The surface this antibody Fv covers is a mostly helical, largely nonpolar patch on a nuclear transport factor 2 family protein from a Chloroflexota bacterium. Every structure and outcome here is a prediction, with no binding measurements behind it.

Target: MTATTALLEAADQFAQDLISNNIAGLMPVFTPVGIGQAMALQAQPDSAEGSESFEIEDQGDNLLHITFRGPESAGGDGTIFTQWVEVEGLWKVDAIGRVE

Starting Fv: VH: EVQLQESGPSLVKPSQTLSLTCSVTGDSLSYDQWSWIRKFPGNKLEYMGYIWYGDETGYHPSLKSRISITRDTSKNQYYLQLNSVTTEDTATYYCASDFLGVWGAGTTVTVSS VL: DIVLTQSPATLSVTPGDSVSLSCRASQSISKLLHWYQQKSHESPRLLIKYANILESGIPSRFSGSGSGTDFTLSINSVETEDFGMYFCQQVNTELYTFGGGTKLEIK

Predicted structure:
Amino acid sequence: MTATTALLEAADQFAQDLISNNIAGLMPVFTPVGIGQAMALQAQPDSAEGSESFEIEDQGDNLLHITFRGPESAGGDGTIFTQWVEVEGLWKVDAIGRVE
Amino acid sequence: EVQLQESGPSLVKPSQTLSLTCSVTGDSLSYDQWSWIRKFPGNKLEYMGYIWYGDETGYHPSLKSRISITRDTSKNQYYLQLNSVTTEDTATYYCASDFLGVWGAGTTVTVSS
Amino acid sequence: DIVLTQSPATLSVTPGDSVSLSCRASQSISKLLHWYQQKSHESPRLLIKYANILESGIPSRFSGSGSGTDFTLSINSVETEDFGMYFCQQVNTELYTFGGGTKLEIK
């Protein structure tokens, strides 16, 4: 199943919020399951914060890969996966983790 | 620095409603998942439910018909209401920050006629 | 529900012994498991988060390992202050669950 425009827009905003570390914008995007995985990911070495750009690749079935590209000071390049679900008309992240 | 403290009655009669308050200091309620957990005689722990962003809640299936978790962000407090209690609800009740893993001291509630 | 099975139920040791406590999940929970210590008349204390990350302020004699379904809490050279209950908690689902606990007691 190919991601809808609405999903891609939600993922785009999510990636921007990761880069800017916008906690207030990030928290409402997670399901309770997704936030646990995000906290586990955050406990690992360095995140998307401070990246220069990102690309979103649709993996089908509302699974999106987001590749962040940035300066070495922000940890360099990295790819995460995000599994999305629609809850009451809003797209939410139900799973998240590092691809590499 | 983050501290949680439970308050409420230590004795409740069967069929009544158990009401507990968790007072949180050192952090705002806005950015965590705030839970109620109870420990039965015999050391079994049960995650009762949580409240989090947007007043979204989740409840243990066995409690869904009689549990309510609410909050008052202006007081930095959240609450447990458990209706229609029985002696099997006798336990030590804890409030906790799920993301910090910090628990209150616990309050023992006995349900007895 | 994800069931967590802790073993042994009781572990009797002498201070200075090194010990391992087991927590087994009924299905894979990746590394989404915490370890808590609870001493008599105290609230639970977080020791290890996400299987293997030591919580700030916890002595380095504590460590955690495992992923998927099998998890271990290790204590190198048990000290007298370490006796008490140890619980694992899964944080993989919306509603968390706890293991039945392991009691660490003096031999």

Numbering runs sequentially along each chain. Binder residues carry VH or VL, and unprefixed residues belong to the target. Each variant is built on and compared with the template, the best design so far.

Problem: VH W52 in CDR-H2 lies against M27, F30 and I35, while VL N92 in CDR-L3 grazes V33 and Q37. Does pairing VH W52->F with VL N92->S sacrifice binding strength?

Solution: No, predicted strength improves, and this variant becomes the template. The smaller ring keeps M27 and I35 but loses F30, and the serine brushes only V33. VH Y53 gains M27 and VH E56 gains P32, so neighbouring residues may settle better, though neither mutation can be credited alone.

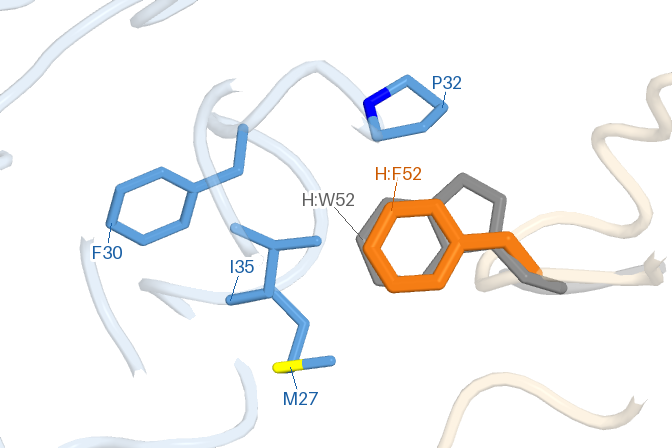
VH W52->F beside M27, F30, P32 and I35, with the old side chain gray, the new one orange and target residues blue. Only one of the repeated predictions is pictured each time, with dashes for its possible hydrogen bonds; the description keeps to bonds found in a majority of the models.

Problem: VH Q33 in CDR-H1 only skims P32 and I35. True or false: the VH Q33->M variant and the template should bind about equally?

Solution: False; the variant is predicted to bind better and becomes the template. Methionine rests against P32, and its flexible, nonpolar chain probably suits the proline ring better than a polar amide does.

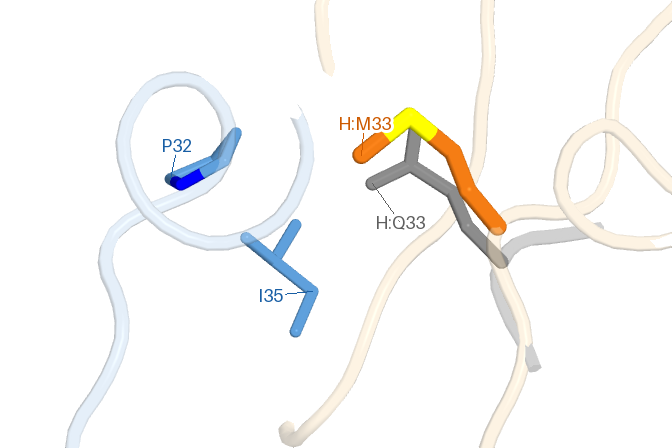
VH Q33->M with P32 and I35.

Problem: VH Y31 contacts M27, VH F99 in CDR-H3 covers I35 and M39, VL L32 grazes A40, and VL Y50 in CDR-L2 spans M39, A40 and A43. In short, what is the expected effect of VH Y31->F, VH F99->Y, VL L32->I and VL Y50->N?

Solution: They are expected to diminish binding sharply. The variant cannot be placed reliably on the target. Losing the broad VL Y50 ring is a plausible cause, but the mutations cannot be separated.

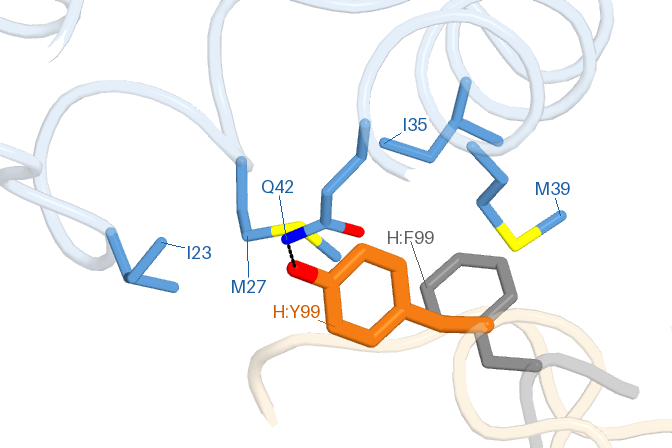
VH F99->Y with I23, M27, I35, M39 and Q42.

Problem: VL E55 in CDR-L2 makes no lasting contact with the target. What's the likely effect of VL E55->D?

Solution: Likely no real change in predicted binding, so the template stays. Aspartate keeps the charge and likewise stays clear of the target.

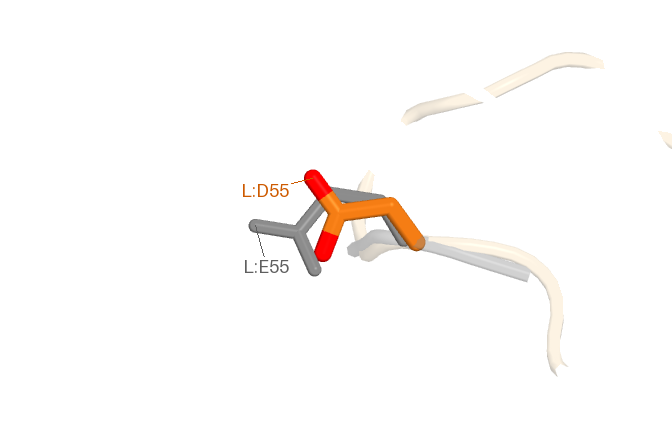
VL E55->D, with no target residue close enough to show.

Problem: VH Y31 meets M27, VH Y50 meets P32, VH F99 covers I35 and M39, and VL I53 touches A43. Would you estimate that VH Y31->R, VH Y50->N, VH F99->W and VL I53->R together improve, impair or maintain binding?

Solution: They are predicted to impair it severely, and no dependable binding position emerges. Three nonpolar contacts receive polar or charged side chains while the CDR-H3 ring grows, any of which might spoil the fit.

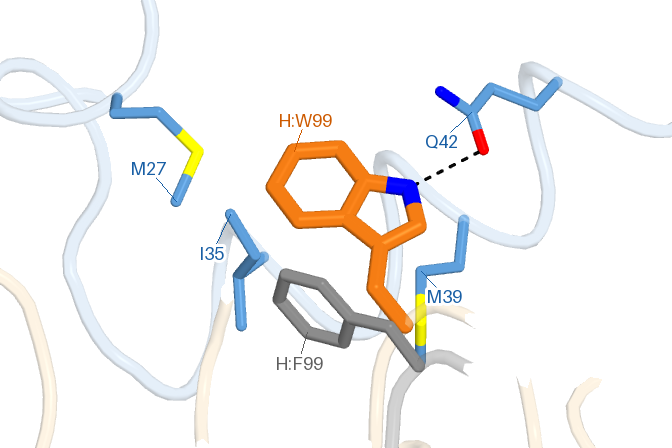
VH F99->W with M27, I35, M39 and Q42.

Problem: VH Y31 leans on M27. Does VH Y31->R on its own sacrifice binding strength?

Solution: No, predicted strength is roughly preserved, and the template stays. Arginine only brushes M27, so this contact seems dispensable, and the previous loss probably involves the other mutations.

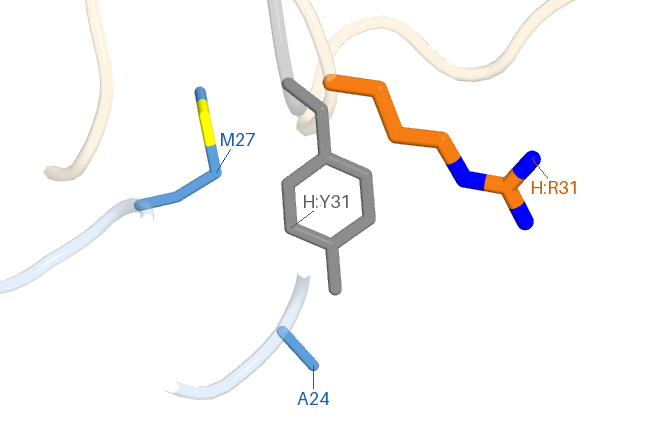
VH Y31->R with A24 and M27.

Problem: VH F52 contacts M27, P32 and I35, VH F99 covers I35 and M39, VL Y50 spans M39, A40 and A43, and VL S92 grazes V33. True or false: a variant with VH F52->T, VH F99->Y, VL Y50->R and VL S92->N should bind about as well as the template?

Solution: False; it is predicted to bind far worse, and its placement is uncertain. Removing aromatic rings from both chains probably strips away much of the nonpolar fit.

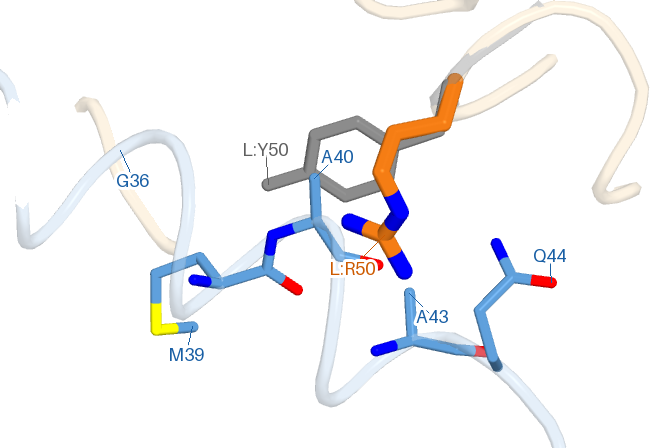
VL Y50->R, overlaid on the template's pose, with G36, M39, A40, A43 and Q44.

Problem: VH L29, VH S30 and VH D32 in CDR-H1, and VL Y96 in CDR-L3, have no persistent target contacts. Briefly, what should VH L29->I, VH S30->L, VH D32->G and VL Y96->K do to binding?

Solution: They are expected to have essentially no effect, and are not kept. The new residues also stay off the target, which may explain why such different chemistry is tolerated.

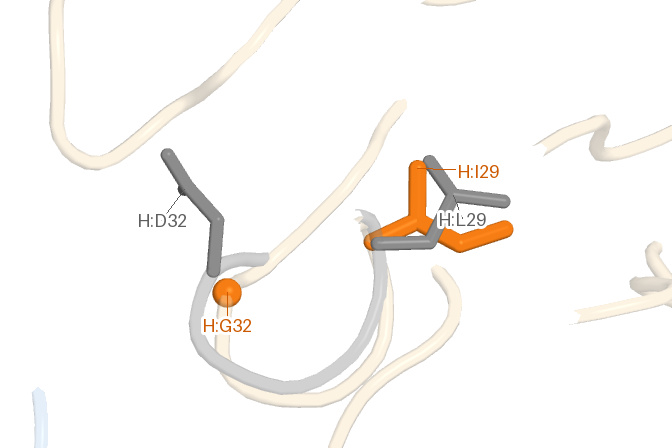
VH D32->G and VH L29->I, with no target residue near enough to show.

Problem: VH M33 rests on P32, and VL E94 skims V33. What's the likely effect of VH M33->F with VL E94->A?

Solution: Likely a large loss in predicted binding, with no trustworthy arrangement of the complex. A rigid ring may crowd P32 where methionine can bend, although the lost glutamate could also matter.

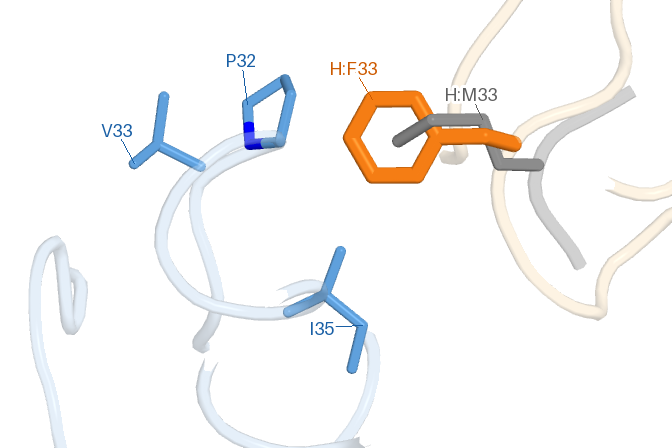
VH M33->F, overlaid on the template's pose, with P32, V33 and I35.

Problem: VL L32 in CDR-L1 just reaches A40. Does VL L32->F improve, impair or maintain binding, by your estimate?

Solution: It likely maintains predicted binding, so the template stays. Phenylalanine lies against Q37 and A40, and VH Y31 picks up I23. The ring evidently has room, but the added contacts bring no clear gain.

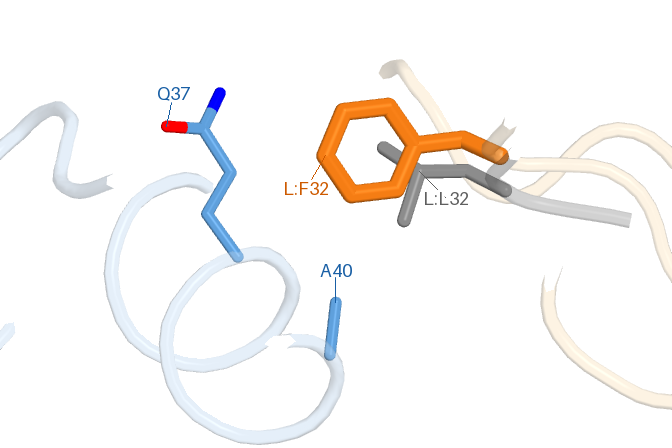
VL L32->F with Q37 and A40.

Problem: VL Y50 lies across M39, A40 and A43. Does VL Y50->D sacrifice binding strength?

Solution: Yes, a great deal of predicted strength is lost. Aspartate retains only A40. A short, charged side chain probably cannot cover this nonpolar helix face, and is costly to shield from water.

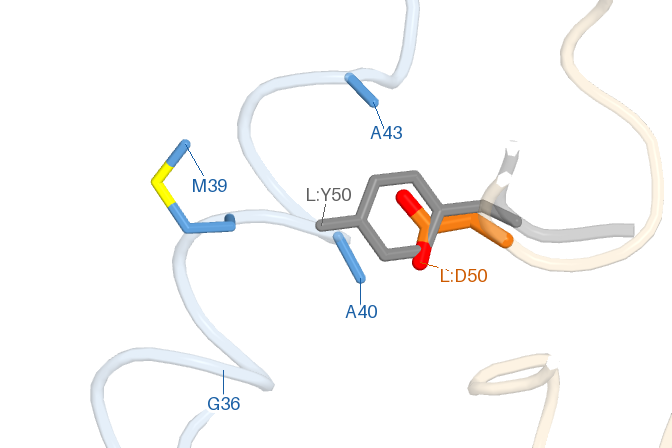
VL Y50->D with G36, M39, A40 and A43.

Problem: VH F52 contacts M27, P32 and I35, VL L32 grazes A40, and VH L100 and VL S30 have no stable contacts. True or false: a variant with VH F52->W, VH L100->E, VL S30->D and VL L32->F should bind about as well as the template?

Solution: False; it is predicted to bind better and becomes the template. The restored tryptophan adds F30 and T31, and VL F32 meets Q37 and A40. VH Y31 gains I23, and VL Y50 hydrogen-bonds to the A40 backbone. Broader coverage may explain the gain, but VL L32->F alone was neutral, and the new acidic residues could contribute without steady contact.

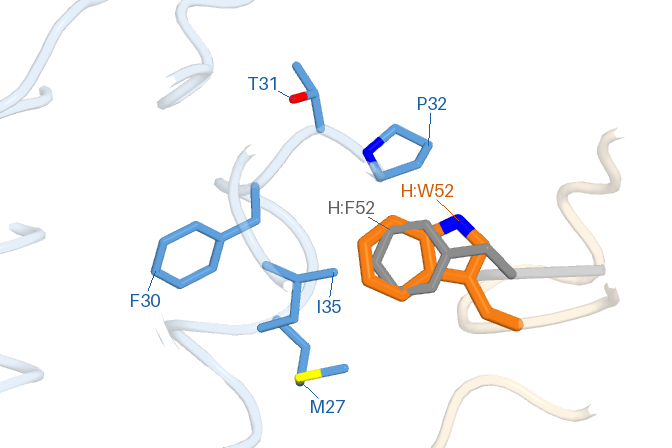
VH F52->W with M27, F30, T31, P32 and I35.

Problem: VL F32 sits against Q37 and A40. What is the expected effect of VL F32->R?

Solution: It is expected to diminish binding greatly, leaving no reliable pose. Since leucine and phenylalanine both serve here, the site probably disfavours a long, positively charged side chain.

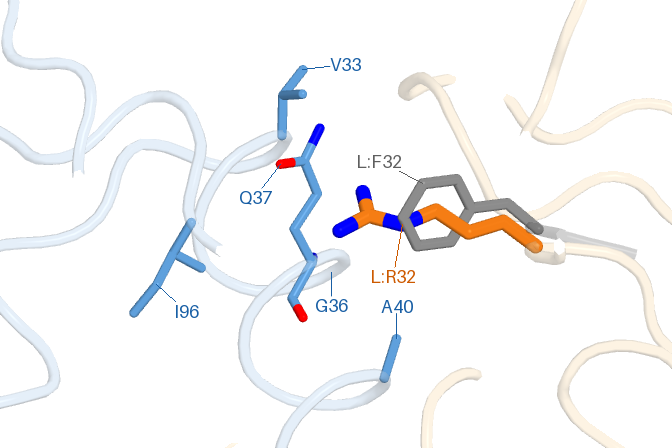
VL F32->R, overlaid on the template's pose, with V33, G36, Q37, A40 and I96.

Problem: VH Y50 meets P32, VH Y53 covers M27 and P28, VL K31 skims Q44, and VL I53 touches A43. What's the likely effect of VH Y50->W, VH Y53->T, VL K31->E and VL I53->T?

Solution: Likely a large loss in predicted binding. VH W50 keeps P32, but VH T53 only grazes M27, and both new VL residues lose contact. VH Y31 also gives up I23, and VH W52 gives up F30 and T31, suggesting that the interface loosens at both ends.

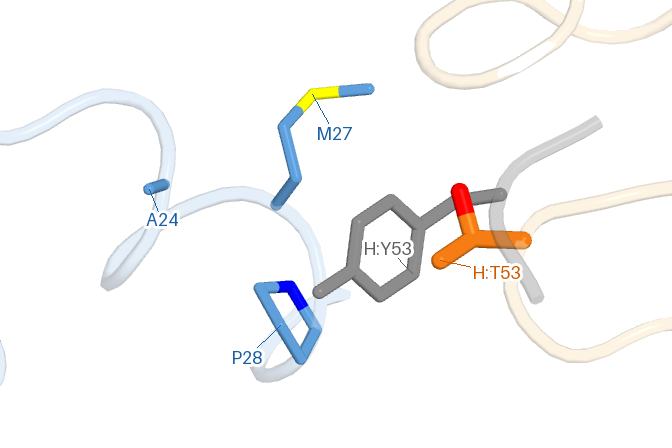
VH Y53->T with A24, M27 and P28.

Problem: VH Y53 covers M27 and P28, VH F99 covers I35 and M39, VL K31 skims Q44, and VL F32 meets Q37 and A40. Would you expect VH Y53->L, VH F99->D, VL K31->S and VL F32->N to improve, impair or maintain binding?

Solution: They are predicted to impair it badly, and the Fv finds no convincing position. Three rings disappear together, and a charge facing I35 and M39 is probably unfavourable.

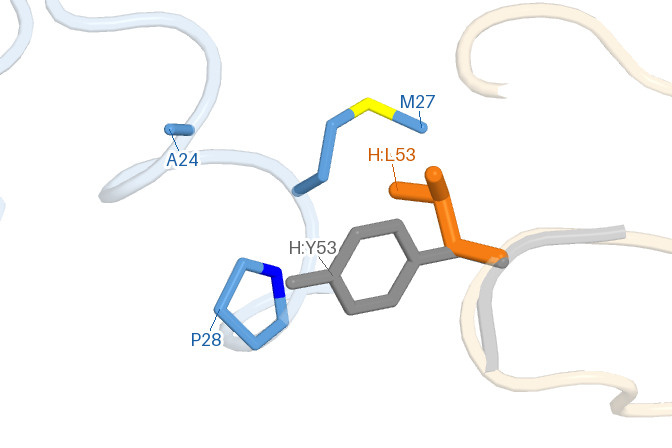
VH Y53->L, overlaid on the template's pose, with A24, M27 and P28.

Problem: VH Y50 meets P32, VH Y53 covers M27 and P28, and VL T93 grazes V33. VL Y50 spans M39, A40 and A43 and hydrogen-bonds to the A40 backbone. Do VH Y50->N, VH Y53->W, VL Y50->T and VL T93->K sacrifice binding strength?

Solution: Yes, predicted strength falls steeply. VH W53 and VL K93 keep the old contacts, but VH N50 loses P32 and VH W52 loses F30. VL T50 keeps only A40 and hydrogen-bonds to Q44. New contacts, including a hydrogen bond from the VL S92 backbone to Q37, apparently cannot make up for the two missing tyrosines.

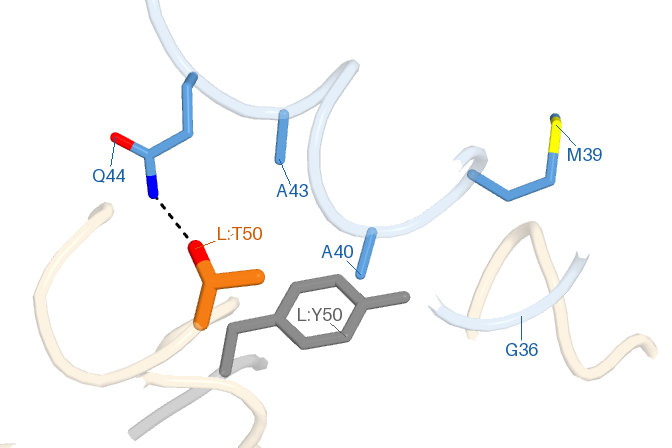
VL Y50->T with G36, M39, A40, A43 and Q44.

The best design overall is the last template, which has a confidently modelled interface and is predicted to bind far better than the start. It carries VH Q33->M, VH L100->E, VL S30->D, VL L32->F and VL N92->S, with VH W52 restored.

Final Fv: VH: EVQLQESGPSLVKPSQTLSLTCSVTGDSLSYDMWSWIRKFPGNKLEYMGYIWYGDETGYHPSLKSRISITRDTSKNQYYLQLNSVTTEDTATYYCASDFEGVWGAGTTVTVSS VL: DIVLTQSPATLSVTPGDSVSLSCRASQSIDKFLHWYQQKSHESPRLLIKYANILESGIPSRFSGSGSGTDFTLSINSVETEDFGMYFCQQVSTELYTFGGGTKLEIK

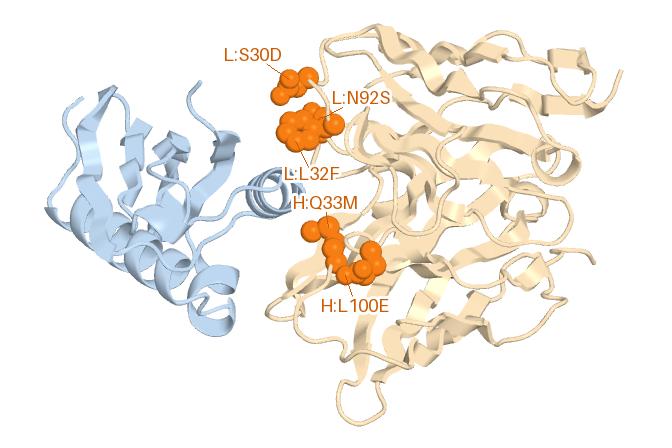
The final complex, with the target pale blue, the binder pale orange and side chains that differ from the start as orange spheres.

The predictions favour broad, mainly aromatic coverage of this target. The clearest preferences, each tested alone, are tyrosine at VL 50 over M39, A40 and A43, methionine at VH 33 against P32, and a nonpolar residue at VL 32 beside Q37 and A40.

They also favour keeping VH W52 across M27 and the F30 to I35 stretch, VH F99 on I35 and M39, VH Y50 on P32, VH Y53 on M27 and P28, and VL I53 on A43. These positions changed only in combinations, so their individual importance is less certain. VH 31 and the tested positions away from the target appear more forgiving.

Avoid aspartate at VL 50 and arginine at VL 32, and be wary of a bulky ring at VH 33 or of trading the central rings for small polar side chains.